Fitting a minibinder to a bacterial luciferase domain-containing protein

The surface this binder covers is a patchwork of loops and strands, rich in aromatic side chains and dotted with charged ones. It belongs to our target, a bacterial luciferase domain-containing protein. The binder is a 72-residue miniprotein with three helices.

Target sequence: MKGDERTPESSGHFQTSKKEINGMWSMNNPKKLEDGVSTWPHISVHSHRFGGREFLFDKAEVGHVHTGGIVDIPFPRAVRDALLVEGLAEEHHWVPNSGWITFRMRGEKDLTHALWLLRLSYLRYALKTANAPQKLFAEESEQLHLSPQFKSLLEPFVPKTANHVVAEPLSV

Starting binder: MSDKVLKRLAADMTLESLAKSYKKLQKDFKETYELLKADGKHAKEYINMMMLIVYYMDVVSKEYKKKLKEQQ

In silico complex, binder last:
Amino acid sequence: MKGDERTPESSGHFQTSKKEINGMWSMNNPKKLEDGVSTWPHISVHSHRFGGREFLFDKAEVGHVHTGGIVDIPFPRAVRDALLVEGLAEEHHWVPNSGWITFRMRGEKDLTHALWLLRLSYLRYALKTANAPQKLFAEESEQLHLSPQFKSLLEPFVPKTANHVVAEPLSV
Amino acid sequence: MSDKVLKRLAADMTLESLAKSYKKLQKDFKETYELLKADGKHAKEYINMMMLIVYYMDVVSKEYKKKLKEQQ
Repeated sequence: MKGDERTPESSGHFQTSKKEINGMWSMNNPKKLEDGVSTWPHISVHSHRFGGREFLFDKAEVGHVHTGGIVDIPFPRAVRDALLVEGLAEEHHWVPNSGWITFRMRGEKDLTHALWLLRLSYLRYALKTANAPQKLFAEESEQLHLSPQFKSLLEPFVPKTANHVVAEPLSV
Repeated sequence: MSDKVLKRLAADMTLESLAKSYKKLQKDFKETYELLKADGKHAKEYINMMMLIVYYMDVVSKEYKKKLKEQQ
């Protein structure tokens, strides 16, 4: 007796339509990405050439998204290299030896990953202006599920508390 | 990414990297054109991407020509 009487057809015609429309590109994800990122403190959204959108933390670029769902994000070189090694992003689509990465949103779950990548870039700027940067870093590390590697890579952006009691030059 | 940053990044590339990037941009243009033909509902978006690709091709080709001249 065949157990194949399950109803496969609804996912089939849905996938055919999306495959034809979104083969390489996502058309809805750029707006959804912008809507999410624009809620983050200190973020302003600006035009990027040819219909793209650019996200600034104050005056520093967090990243930008092109109309096809291609996201370009600047990172410190060590963070960028780790993202590439772990398969979490691609080299920038034509500038391979830089701090920039590219991520192409092709499906709905790619929106979550693009937000994750942009939050990493945002975090290094947000730590500089935070009232409690150690607390912010701990909270964001947990929310982002950062590995020990990525925690270590981002820790240098946490402003150091002035702990000079051991380094006082009184011992001349 | 500002025009200044983009041009600085291009200026740091080798002749080989510039040529490879130009070929990749040509491939991306052709693929975007095939999507445009297949999905007229999103024509504006595909045309924007094609214009972006042409813009990058112009930046890369100008820098390539500049570096080639500097090696003479």

At the start, the binder's N-terminus and first helix lie against the target's V95 and W100, and binder D3 forms a salt bridge with target R49. The second and third helices reach the target's W94 and W25, and the third also covers its R49 and F50.

Every structure and outcome here comes from computation, not from an experiment. Each step mutates the working design, meaning the best one so far, and only improvements are carried forward.

Is M51V tolerated without loss of affinity? Result: no, predicted affinity drops. Binder M51, in the third helix, rests against target F50, and valine still touches that ring. Elsewhere, binder M1 stops packing against target H64. A short, branched side chain may cover the ring less well than flexible methionine, which stays.

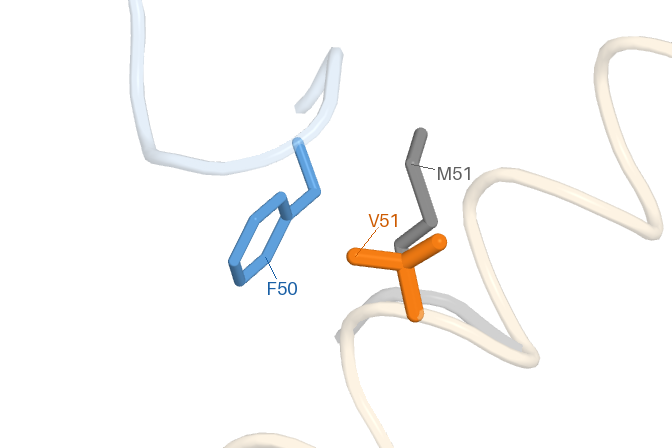
M51V beside target F50, with the old side chain in gray, the new one in orange and the target in blue. Here and below, any dashes link polar atoms that lie close in one sampled model; the description keeps to bonds found in a majority of the models.

Which binds more tightly, the L9V variant or the working design? Result: neither, as they are predicted to be about equivalent. In the first helix, leucine touches target V95 and W100, while valine touches V95 and S98. Binder L6 and Y56 gain contacts and M1 loses some, so the changes may cancel out. L9 is retained.

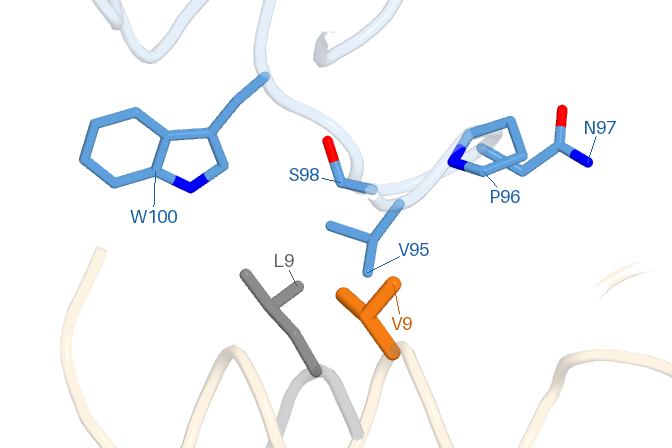
L9V among target V95, P96, S98 and W100.

Does D58E enhance binding? Result: yes, modelled binding improves. Neither aspartate nor glutamate makes a lasting contact with the target from this third-helix position, and binder M1 actually loses interactions with target H64 and H92. The contacts do not explain the gain, although glutamate generally suits a helix better than aspartate. D58E joins the working design.

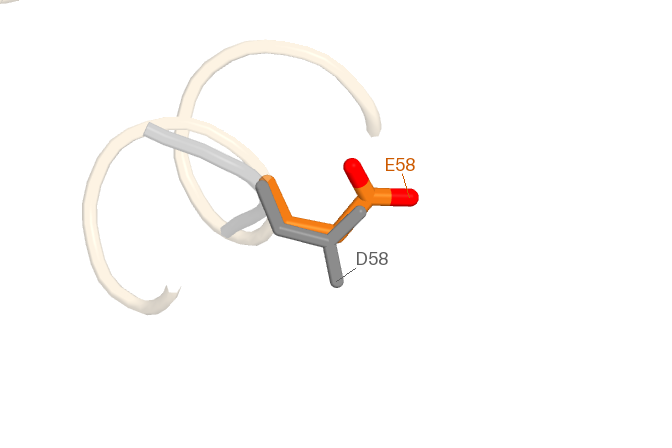
D58E, with no target residue near enough to be shown.

Can V5E+L25M be regarded as beneficial? Result: yes, the pair is predicted to help. In the first helix, V5 has no stable partner, whereas glutamate lies against target W100 and hydrogen bonds to it. In the second, methionine takes over leucine's contact with target W94. That tryptophan also gains a hydrogen bond from binder D28 and packing from L52 and I53.

Tryptophan offers both a broad nonpolar face and an NH group, so this mix of greasy and acidic partners makes chemical sense. Neither mutation can be credited alone, and both are carried forward.

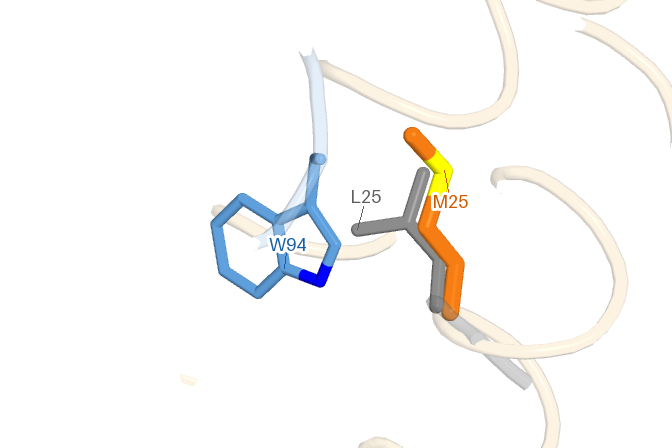
L25M next to target W94.

Would L52I hurt how the binder sticks? Result: yes, it is predicted to hurt badly. From the third helix, leucine reaches target R49, F50, H66 and W94. Isoleucine keeps all but R49, and binder T32 parts from target W25. The isomer's shape may fit this crowded spot poorly, but such modest contact changes do not account for so large a penalty. L52 stays.

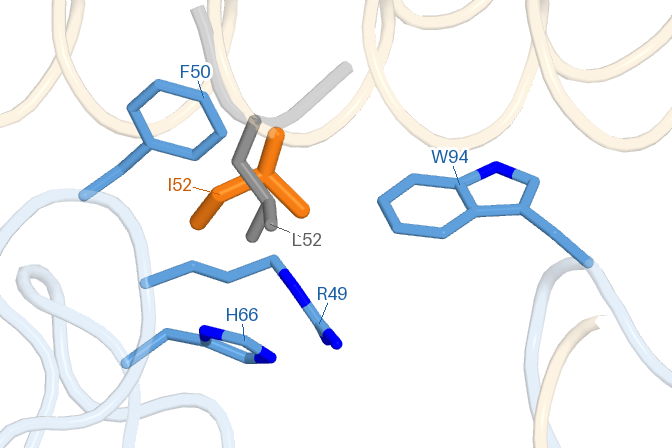
L52I surrounded by target R49, F50, H66 and W94.

What is the effect of D3E+Y46M on binding? Result: unfavourable, with weaker binding expected. Binder D3's salt bridge to target R49 dwindles to a glancing contact with glutamate, despite the unchanged charge. In the third helix, Y46 spans target W25 and M27, while methionine reaches only W25. Either loss could be responsible, and a new hydrogen bond from binder Y55 to target R49 does not rescue the pair, which is dropped.

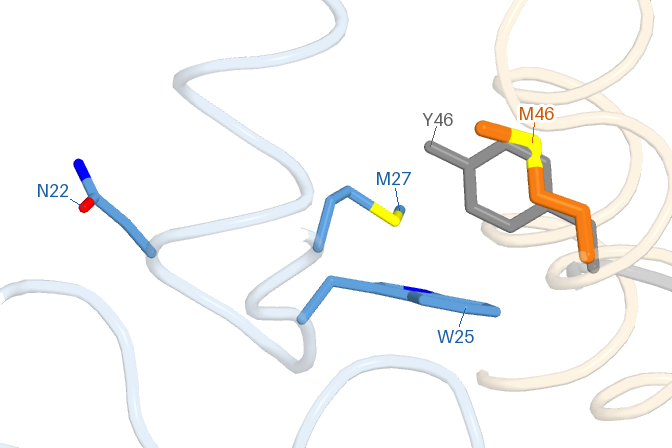
Y46M near target N22, W25 and M27.

Is I53L tolerated without loss of affinity? Result: no, computed affinity falls sharply. Isoleucine in the third helix presses on target W94, but leucine finds no consistent contact and the binder shifts on the target. Binder L6 and M13 now meet W94, while D28 loses its hydrogen bond to it. This suggests that I53 helps set the binder's position around the ring, and it is kept.

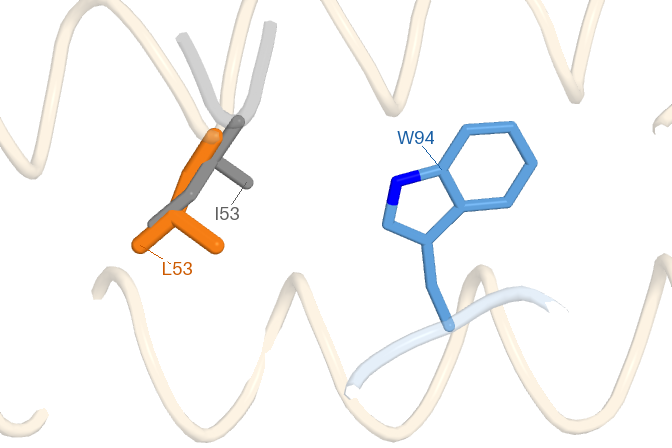
I53L beside target W94.

Which binds more tightly, the S21L variant or the working design? Result: the working design, by a wide predicted margin. Serine in the second helix hydrogen bonds to the backbone of target W94. Leucine substitutes a nonpolar contact, and binder M13 loses touch with target V95 and P96. A bulky hydrophobic group may sit poorly so close to the loop's polar backbone. S21 remains.

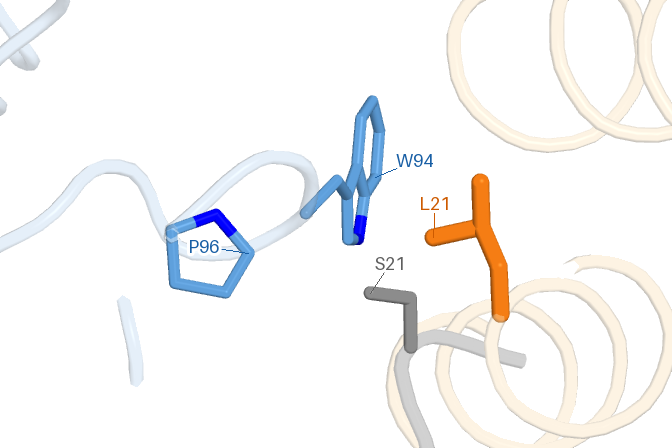
S21L with target W94 and P96.

Does E5D+Y56H enhance binding? Result: no, it greatly reduces predicted binding. Aspartate is one carbon shorter than glutamate and loses both the hydrogen bond and the packing with target W100. In the third helix, Y56 touches target H92 and W94, while the smaller histidine keeps only W94. Lost reach is a plausible cause at either position, and neither mutation is adopted.

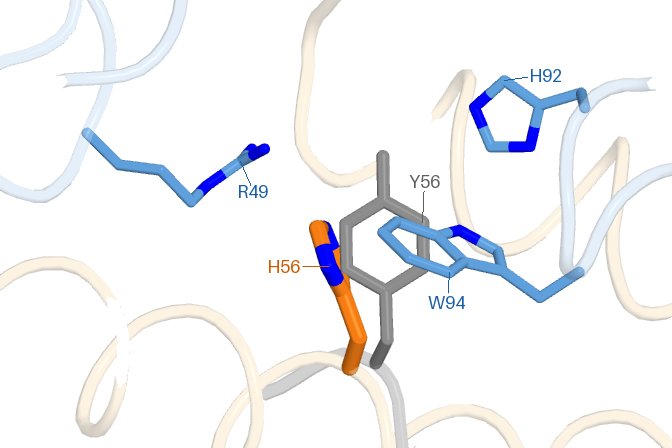
Y56H near target R49, H92 and W94.

Can M1T+L9W be regarded as beneficial? Result: no, it is predicted to be strongly detrimental. At the binder's N-terminus, threonine keeps the backbone hydrogen bond to target R49 but gives up the one to E61, along with methionine's packing on W100. Binder L9, which by now touches only target S98, becomes a tryptophan that also reaches V95 and W100.

Farther away, binder T32 and L35 stop packing against target W25, though T32 gains a hydrogen bond to it. The blame cannot be divided between the mutations, and both are discarded.

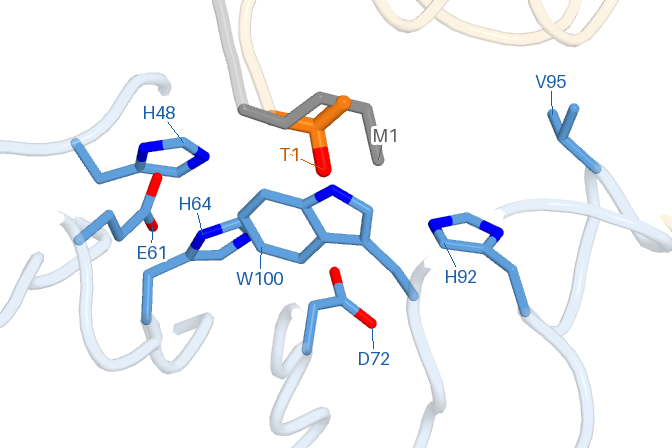
M1T among target residues including E61, H64, H92 and W100.

Would H42M hurt how the binder sticks? Result: yes, it is expected to hurt. Histidine, in the loop before the third helix, leans on target M27. Methionine contacts target W25 instead, while binder Y46 loses M27 and binder T32 loses W25. Leaving M27 less covered may be the cost. H42 stays.

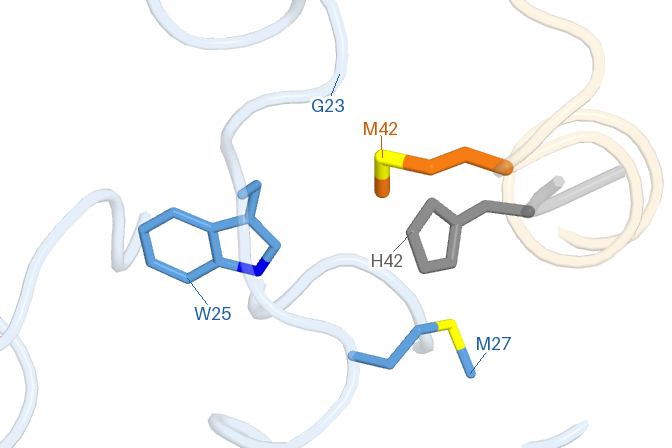
H42M with target G23, W25 and M27.

What is the effect of V60F on binding? Result: favourable, as modelled binding improves. Valine at this third-helix position makes no persistent contact, but phenylalanine reaches target W94, and binder K24 now settles against that tryptophan too. The larger aromatic side chain probably helps enclose the ring. V60F enters the working design.

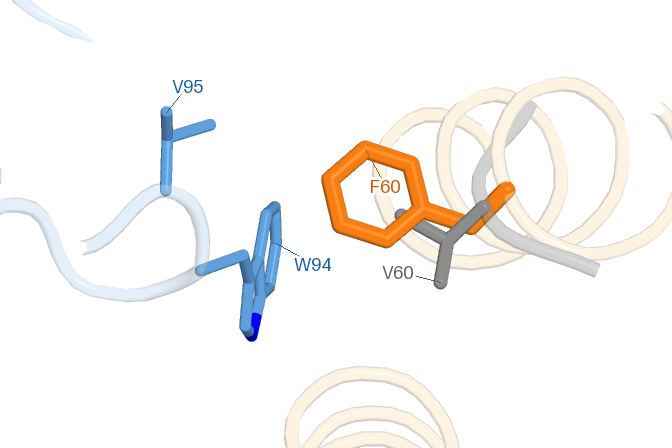
V60F beside target W94 and V95.

Is K24I tolerated without loss of affinity? Result: no, predicted affinity declines. Lysine in the second helix lies along target W94, with its positive charge near that of target R104. Isoleucine removes the possible repulsion but only grazes target H93 and W94. The packing from lysine's long carbon chain seems to outweigh its awkward charge, and K24 is retained.

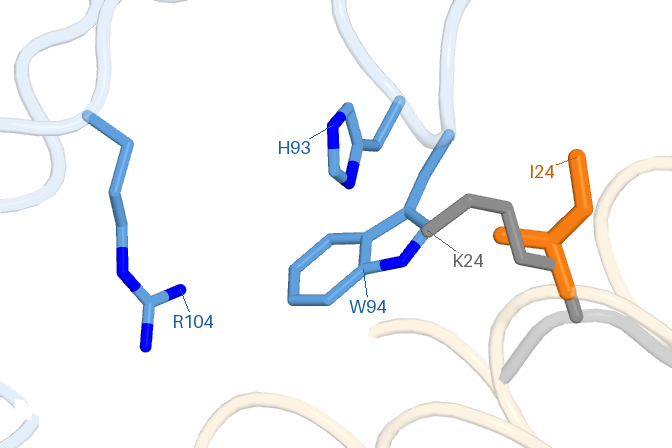
K24I near target H93, W94 and R104.

Which binds more tightly, the Y55L+Y56N variant or the working design? Result: the working design is predicted to bind far more tightly. Both third-helix tyrosines span neighbouring target residues, Y55 covering R49 and F50, and Y56 covering H92 and W94. Leucine keeps only R49 and asparagine only W94. Binder E5 also loses its hydrogen bond to target W100. The broad rings probably give coverage that smaller groups cannot, though their separate contributions are unknown. Both tyrosines stay.

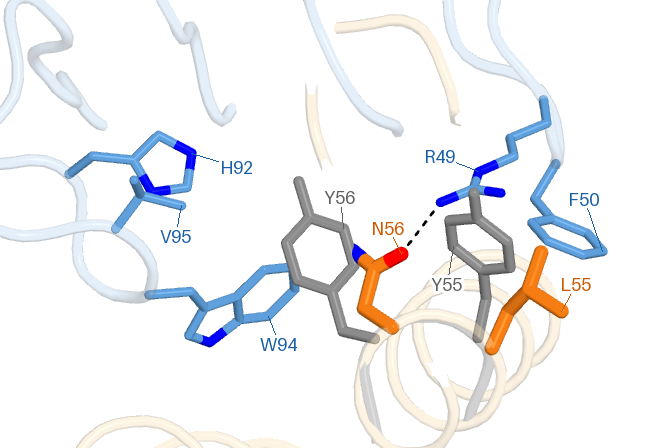
Y55L+Y56N with target R49, F50, H92, W94 and V95.

Does S21N+L52V enhance binding? Result: no, computed binding is essentially unaltered. Asparagine contacts target W94 without serine's hydrogen bond to the backbone. Valine keeps target F50, H66 and W94 but loses R49, and binder M1 gains a backbone hydrogen bond to target H64.

These local changes resemble those of S21L and L52I, which each fared far worse. Neither the serine's hydrogen bond nor the leucine's contact with R49 therefore looks indispensable. Smaller replacements may be easier to accommodate, or the two may compensate for each other. The pair is not carried forward.

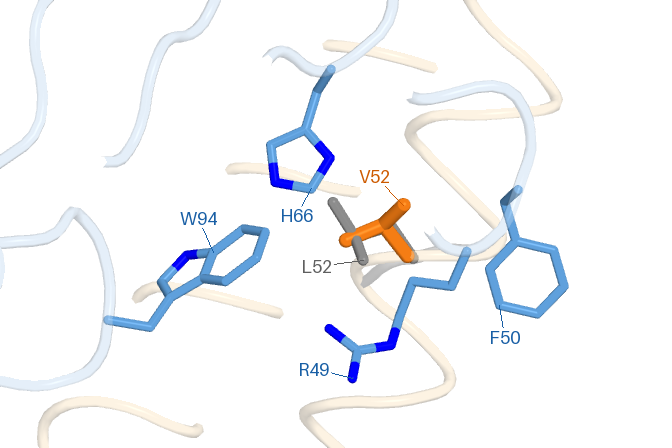
L52V amid target R49, F50, H66 and W94.

The best design overall carries V5E+L25M+D58E+V60F. It is predicted to bind far better than the starting binder, and its interface is modelled with confidence.

Final binder: MSDKELKRLAADMTLESLAKSYKKMQKDFKETYELLKADGKHAKEYINMMMLIVYYMEVFSKEYKKKLKEQQ

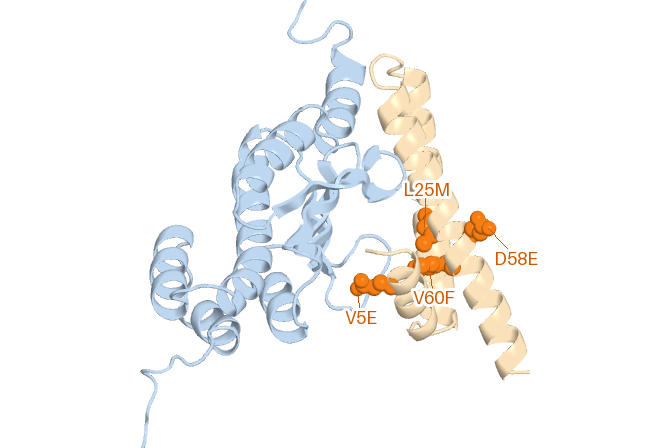
The final complex, with the target in pale blue, the binder in pale orange and the side chains that differ from the start as orange spheres.

What does this target want from a binder? Above all, the predictions favour enclosing its W94. Binder M25, L52, I53, Y56 and F60 supply hydrophobic and aromatic surface, K24 adds its long chain, and D28 and S21 provide hydrogen bonds. Shape appears to matter as much as chemistry here, with leucine preferred over isoleucine at 52, the reverse at 53, and a small polar residue at 21.

Around that centre, the favoured binder offers M1 and a glutamate at 5 to target W100, an aspartate at 3 to target R49, and the long or aromatic M51 and Y55 to target F50. It keeps the rings of H42 and Y46 on the target's W25 and M27 patch, and has glutamate at 58, away from the interface. The evidence for positions 1, 3, 5, 25, 46, 55 and 56 comes only from paired mutations, so those preferences are less certain.

The predictions argue against trimming side chains that span neighbouring target residues, placing a bulky hydrophobic residue at 21, or removing a like charge at the expense of packing. Near target W94, even a swap between isomers should not be assumed harmless.